# Editing a minibinder against an ABC-type transport auxiliary lipoprotein

The target was an ABC-type transport auxiliary lipoprotein component domain-containing protein from unclassified Elusimicrobiota.

Target sequence: MNRRNVLIALIPAALFLSGCPYAYTPSTALLPQHIRGIAMHPVKNKTQHFGLEDKFTLRLQDEFTRGGQYPLVGEDRADGVIIAEIERYINEPTSYDENLIVQERKLWVLVNIYFWDKVQNKILWSEPNLEGTHRYTVESRPGGISEEEARELVWDKLSRDIFRRTIEGFGSVTGVLDRKIPTQGPAGKEIHK

Starting binder: QDFYEEVKDYFGDIYDFFEAYLDFMAEEIGIDPRDTSYESFDFSDEEQAEINKQFKEWLKERQ

The predicted pose of the binder on its target:
């Protein structure tokens, strides 16, 4: 047995120092390690349409409960908080029959979403004017649905999107935010209510 | 340790706090989260500590 075999054993240790291609840090690294529980703040309704916020809040809570990766907890115990606002609610005709009676409509909901790190006071992600839309045949026609049913479909779509961005997609956004703390921001990017 | 716990007495609830924080970010930091999609990973711990310090000062001046 040659003593040079001891030196060969040291070379494999250097290979452990070469990095992996890291662009694939997986779902286990999505959120800061101190975030262990998430809360849903009741949705704020900034529109003139009554009662929107309760159904949307429940749908959001339900979506995150099904996801199961982070427990939903009360706001007092949460490390991260989903904050949502219904900014606009638009339901407009998209087609008419020969008697000028509405056949189809488009429900178009704009929401502002923030995922807030309550511990460090950071916005981990935000999306102003996230869109949820649904085109539907009016209830009076064959295969039609009510506006309430169309709303439920929009809440489902929005809730799934918000869950995906919070739990599944957060860690996949890279490189865009390499800036220092900005000290300026023109007020020209306003959102109409 | 929780930043919100240090300042929650200025506010009626979390939403009131968060609205103030968004106003501060827009007015003093120059990033308006209502107008931009962004992620905060680019803020170092030191930068975030400075943001939080300035926010506490801003709150005291308004109260």

Every structure and every effect on binding below is a model's best guess, computed rather than measured.

1. I14T+L22S edited the binder's second helix, where Ile14 lay against the target's Glu75 and Trp116, and Leu22 against its Tyr114. With these edits, binding was predicted to weaken, so the starting design remained the current lead. Thr14 hydrogen-bonded to Glu75, but Ser22 lost touch and the binder shifted. One polar bond probably could not repay the lost hydrophobic packing.

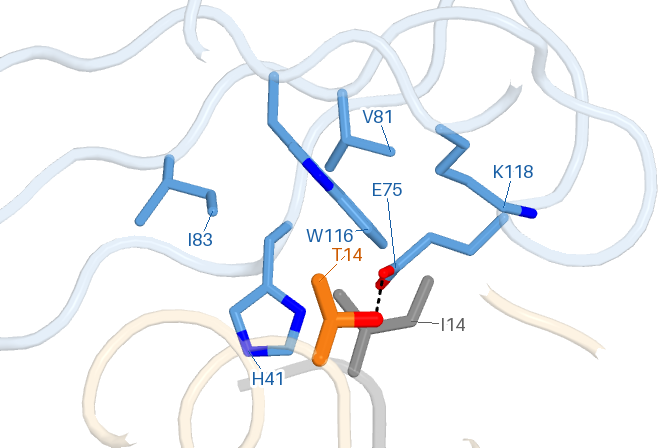
I14T beside the target's His41, Glu75 and Trp116, with the old side chain gray, the new one orange and target residues blue. Here and below, any dashes link polar atoms that lie close in one sampled model; the discussion ignores those that don't recur across predictions.

2. I14E+I31V+D35K+D42Q revisited Ile14 and edited a binder loop, where Ile31 touched the target's Pro182, Asp35 grazed its Pro128 and Asp42 had no steady partner. The variant was predicted to bind better and became the current lead. In a shifted pose, Glu14 kept the old packing and added a hydrogen bond to the target's His41 and a salt bridge to its Lys118. These plausibly outweighed repulsion from Glu75, though the loop edits, which made little contact, may have contributed.

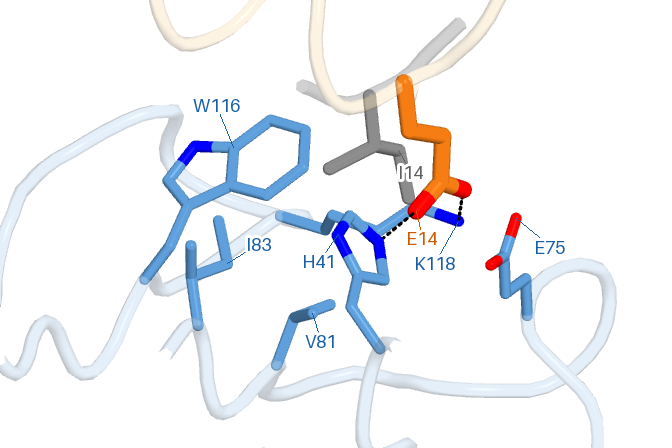
I14E among the target's His41, Glu75, Trp116 and Lys118.

3. E19A+P33E replaced Glu19, which sat near the like-charged target Glu85, and Pro33, which rested on the target's Tyr114 and Ile123. In the model, the pair strongly disfavored complex formation. Ala19 removed the repulsion and Glu33 hydrogen-bonded to the target's Ser126, but the Tyr114 contact disappeared. Proline's rigid ring may have been holding the loop in shape.

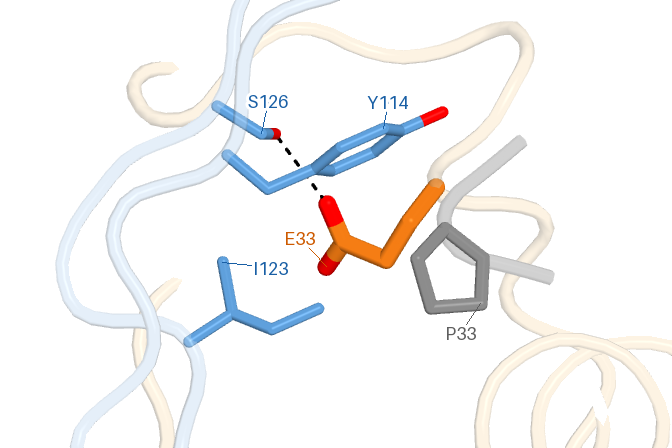
P33E near the target's Tyr114, Ile123 and Ser126.

4. E39N+F41D changed two loop residues: Glu39 skimmed the target around Trp125, and Phe41 had no lasting contact. This binder was expected to grip better and took over as the current lead. Asn39 stayed peripheral, Asp41 met the target's Leu177, and the backbone of binder Pro33 gained a hydrogen bond to target Ser126. The loop may simply have settled better.

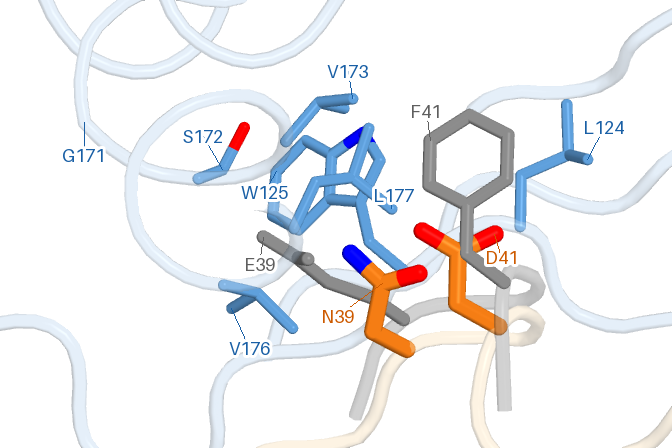
E39N+F41D with the target's Leu124, Trp125 and Leu177.

5. S37P+A49E replaced Ser37, which hydrogen-bonded to the target's Glu127, and Ala49, which had no steady contact. The model expected essentially unaltered binding, and the edits were set aside. Pro37 nestled against the target's Glu127 and Pro128, and binder Tyr38 added a backbone hydrogen bond to target Ser126, perhaps offsetting serine's lost bond. Glu49 found no partner.

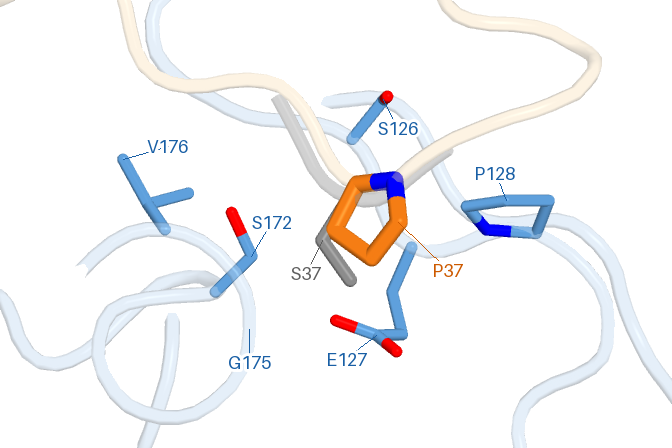
S37P beside the target's Ser126, Glu127 and Pro128.

6. Q1M+F3Y+E14K+F17M reversed the charge of Glu14, partner to the target's His41 and Lys118. Gln1 had brushed target Val119, Phe3 had touched Val119 and Asn121, and Phe17 had covered Trp116 and Asn121. Predicted binding fell far below the current lead's. The binder moved, and of the new residues only Met17 kept a contact, with Trp116. Lysine could not pair with Lys118, a likely cost among several.

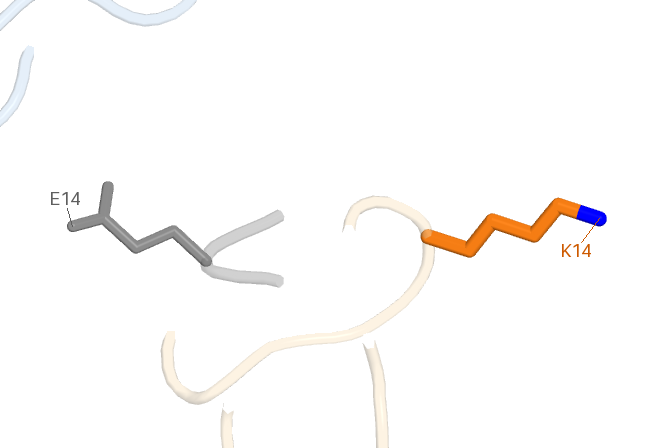
E14K, with no target residue close enough to be drawn.

7. E14I+N39Y exchanged Glu14, with its two polar bonds, for the original isoleucine and enlarged Asn39, which only grazed the target near Trp125. Binding was predicted to weaken. Tyr39 packed against Trp125 and hydrogen-bonded to the target's Glu127 and Arg165, yet the binder shifted and Ile14 reached only target Glu75 and Trp116. The bonds to His41 and Lys118 may have been worth more than tyrosine's additions.

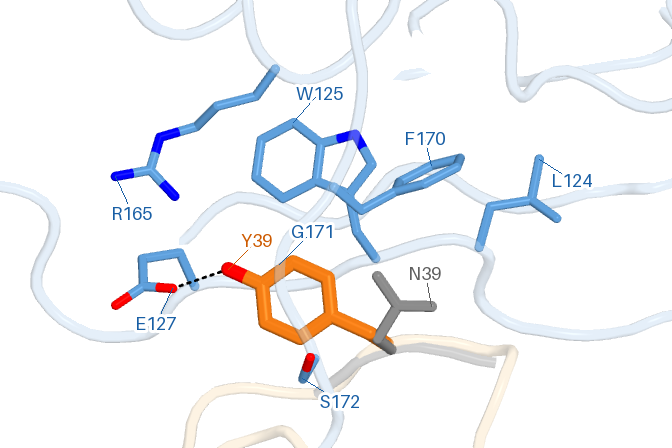
N39Y with the target's Trp125, Glu127 and Arg165.

8. F3W+Y15S replaced Phe3, next to the target's Val119 and Asn121, and Tyr15, which lay on its Lys44 and Ile83 and hydrogen-bonded to its Glu85. The variant was predicted to bind about equally well and was not kept. In an adjusted pose, Trp3 still touched Asn121 and Ser15 hydrogen-bonded to the target's His41. That bond may have helped compensate for the missing ring.

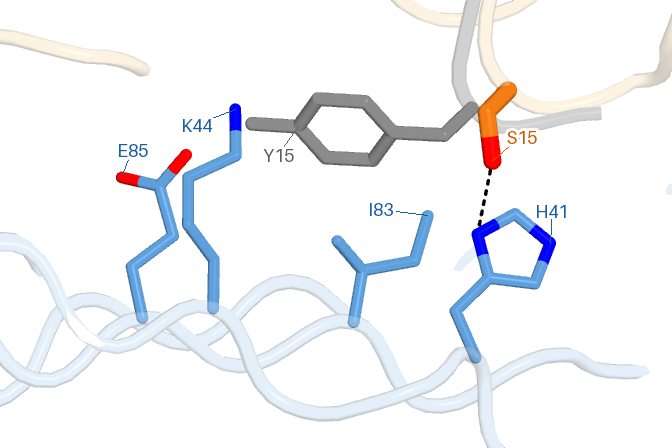
Y15S near the target's His41, Lys44, Ile83 and Glu85.

9. Y15K+S37D put charges in place of Tyr15 and Ser37, hydrogen-bond partners of the target's Glu85 and Glu127, respectively. Together they disfavored complex formation in the model. The pose shifted, with Lys15 forming a salt bridge to target Glu75. Asp37 bonded to target Thr174 but placed a negative charge beside Glu127, a plausible penalty.

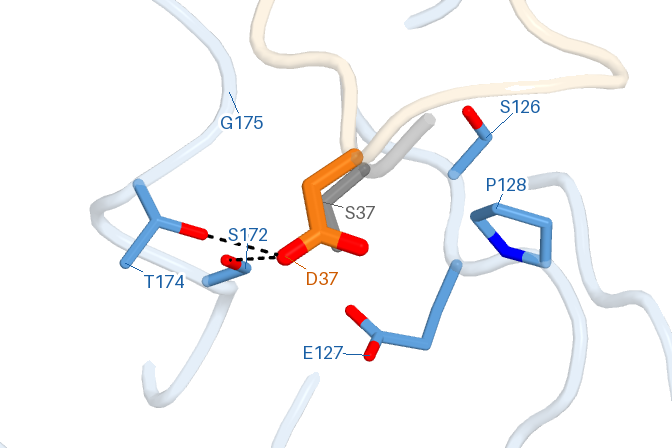
S37D beside the target's Glu127 and Thr174.

10. D16E+S37P lengthened Asp16, which had no steady target contact, and again removed Ser37's hydrogen bond to target Glu127. With this pair, the predicted grip improved, giving a new current lead. Pro37 again lay on the target's Glu127 and Pro128, and binder Tyr38 gained its extra bond to Ser126. Proline may have braced the loop, but Glu16 found no partner, so the contacts did not explain why this variant outdid variant 5.

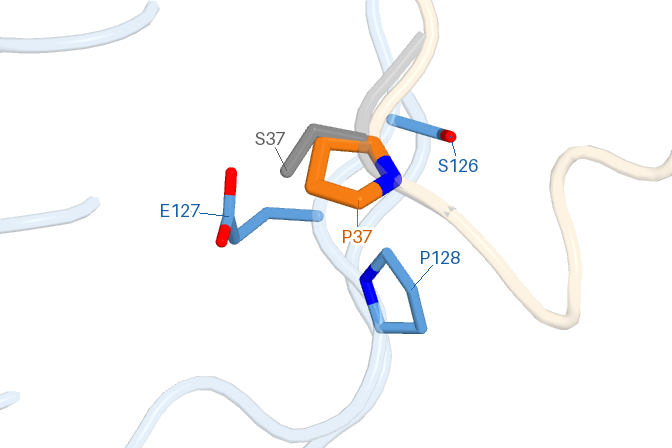
S37P against the target's Ser126, Glu127 and Pro128.

11. F18Y+P37L added a hydroxyl to Phe18, which sat among the target's Ile83, Tyr114, Trp116 and Ile123, and replaced Pro37 at its Glu127 and Pro128. The model expected greatly diminished binding. Tyr18 hydrogen-bonded to target Glu75 but left Tyr114 and Ile123, while Leu37 lost Pro128. The hydroxyl may have drawn the ring off its hydrophobic seat, and the loop may have loosened without proline.

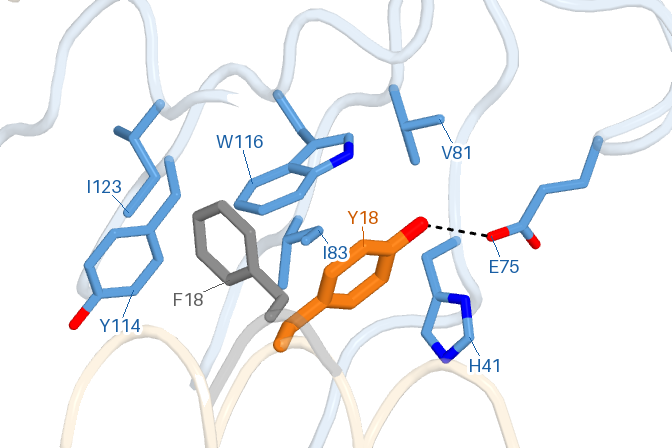
F18Y among the target's Glu75, Ile83, Tyr114, Trp116 and Ile123.

12. Y4L+F17K+E28K+S40P replaced Tyr4 and Phe17, both on the target's Trp116, along with the noncontacting Glu28 and Ser40, whose backbone bonded to target Leu124. Computed binding deteriorated sharply against the current lead. The binder shifted, Leu4 and Lys17 both left Trp116, and Lys17 bonded to target Asn121 instead. Pro40 lost the backbone bond, probably because proline has no amide hydrogen to donate.

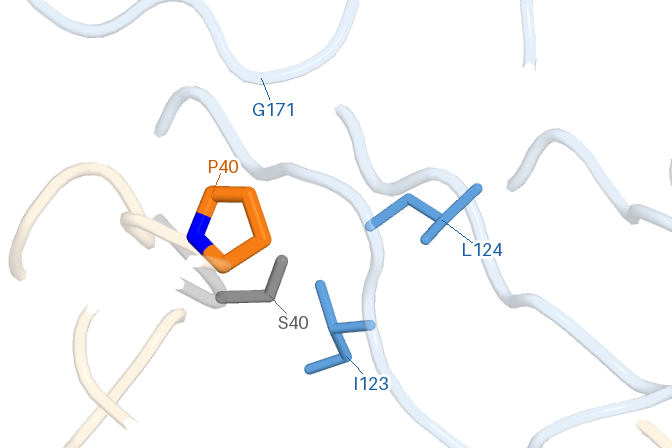
S40P beside the target's Ile123 and Leu124.

13. E14L+P37H removed Glu14's links to the target's His41 and Lys118, and Pro37's ring from its Glu127 and Pro128. Binding was predicted to weaken greatly. Leu14 packed against the target's His41, Ile83 and Trp116, while His37 hydrogen-bonded to Glu127 but lost Pro128. These contacts seemed a poor trade for a salt bridge and a stiff loop.

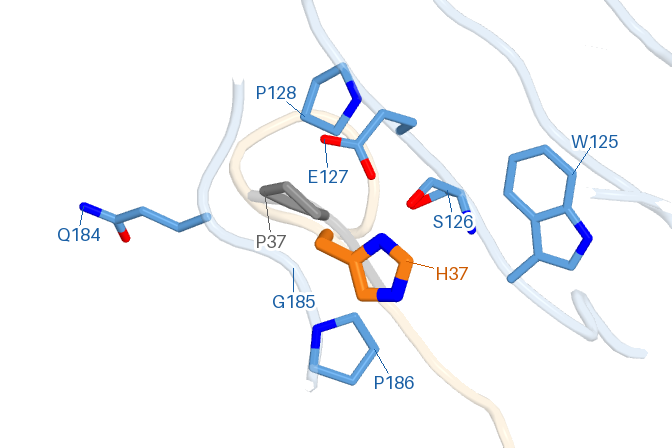
P37H near the target's Ser126, Glu127 and Pro128.

14. E14I+P33I+P37R+Y38P replaced Glu14 at the target's His41 and Lys118, Pro37 at its Glu127 and Pro128, and Pro33 and Tyr38, which both touched its Ile123 and bonded to Ser126 through their backbones. The variant was predicted to bind far worse. In the shifted complex, Ile14 made no polar bonds, Arg37 held only Pro128, and Ile33 and Pro38 scarcely reached the target. The loop's lost backbone pairing was probably part of the cost.

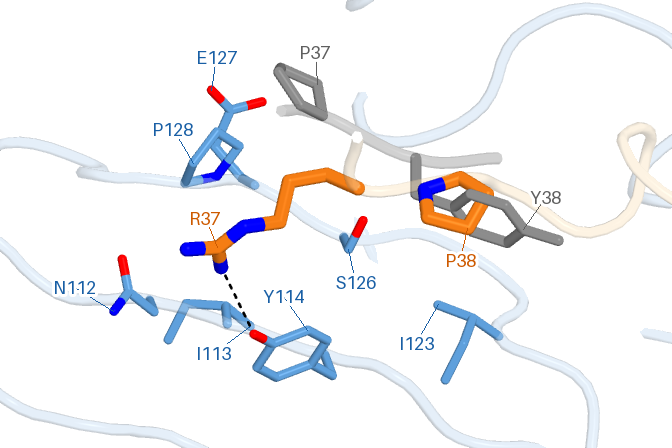
P37R+Y38P with the target's Ile123, Ser126, Glu127 and Pro128.

15. F3L+F17V+Y21R+D41Q replaced three aromatics: Phe3 on the target's Asn121, Phe17 on its Trp116 and Asn121, and Tyr21 along its Asn121 to Ile123. Asp41 by then had no steady contact. The edits strongly disfavored the modelled complex. Leu3 and Arg21 kept the old partners, but Val17 lost Asn121 and binder Glu14 lost its bond to target His41. Broad rings may have filled this surface better.

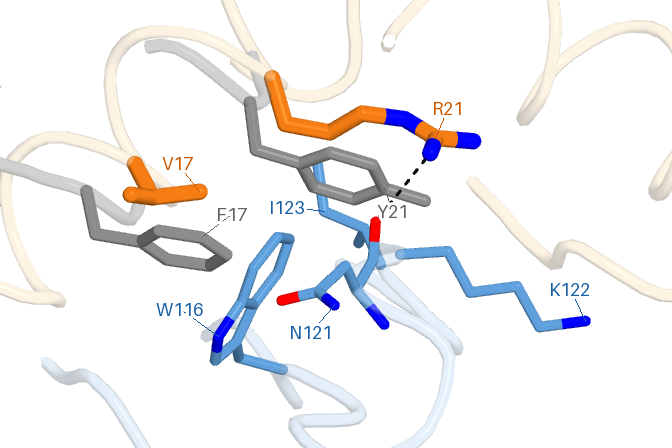
Y21R+F17V with the target's Trp116, Asn121, Lys122 and Ile123.

16. K35T+F55L changed Lys35 and Phe55, which only brushed the target's Pro128 and Asn121, respectively. The predicted grip was about the same, and the current lead stayed. Despite a shift in pose, Thr35 and Leu55 were equally peripheral, which likely explained the tolerance.

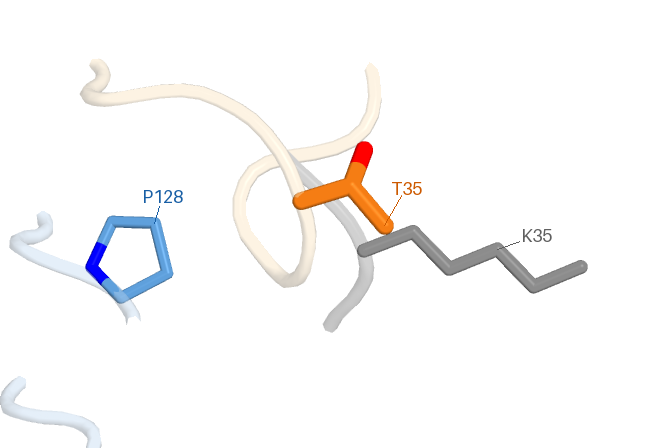
K35T near the target's Pro128.

17. S40A+Q48W replaced Ser40, which touched the target's Lys122 and bonded to its Leu124, and Gln48 in the third helix, which touched Lys122 and hydrogen-bonded to the backbone of target Asn121. The model expected much weaker binding. Ala40 kept its backbone bond but left Lys122, while Trp48 lay on Lys122 without bonding to Asn121. A bulky ring was probably a poor substitute for glutamine's well-placed amide.

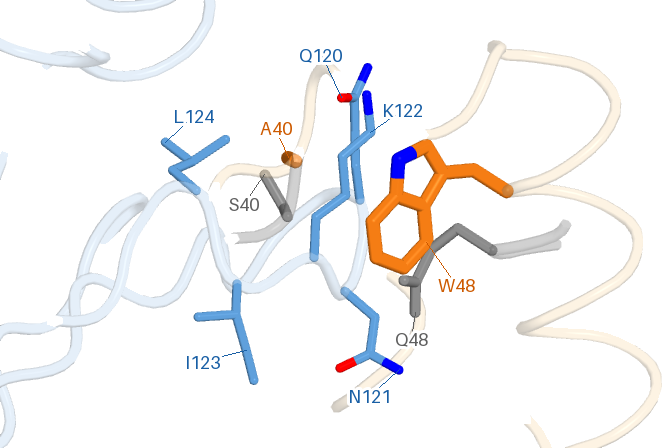
S40A+Q48W with the target's Asn121, Lys122 and Leu124.

The best design overall was variant 10, carrying I14E+D16E+I31V+D35K+S37P+E39N+F41D+D42Q. It was predicted to bind far better than the starting binder, with a confidently modelled interface.

Final binder: QDFYEEVKDYFGDEYEFFEAYLDFMAEEIGVDPRKTPYNSDQFSDEEQAEINKQFKEWLKERQ

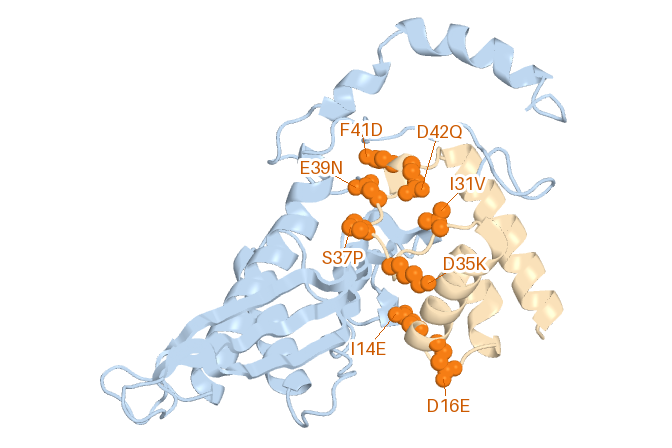
The final complex, with the target pale blue, the binder pale orange and side chains that differ from the start as orange spheres.

The predictions favored a binder that covered the target's hydrophobic strand surface with aromatics: Phe18 among Ile83, Tyr114, Trp116 and Ile123, Tyr4 and Phe17 on Trp116, and Tyr21 along Asn121 to Ile123. Beside that patch, they favored glutamate at binder position 14, reaching the target's His41 and Lys118. In the binder's loop, they favored prolines at 33 and 37, with backbones at 38 and 40 free to bond to the target's Ser126 and Leu124. The amides of binder Gln48 and Asn52 completed the interface at target Asn121.

The predictions argued against hydrophobic or positive residues at binder position 14, a hydroxyl on Phe18, losing the rings at 4, 17 and 21, aspartate at 37, proline at 38 or 40, and tryptophan at 48. Positions 15, 35 and 55 looked more forgiving. Because every variant combined edits, each of these preferences remains an inference.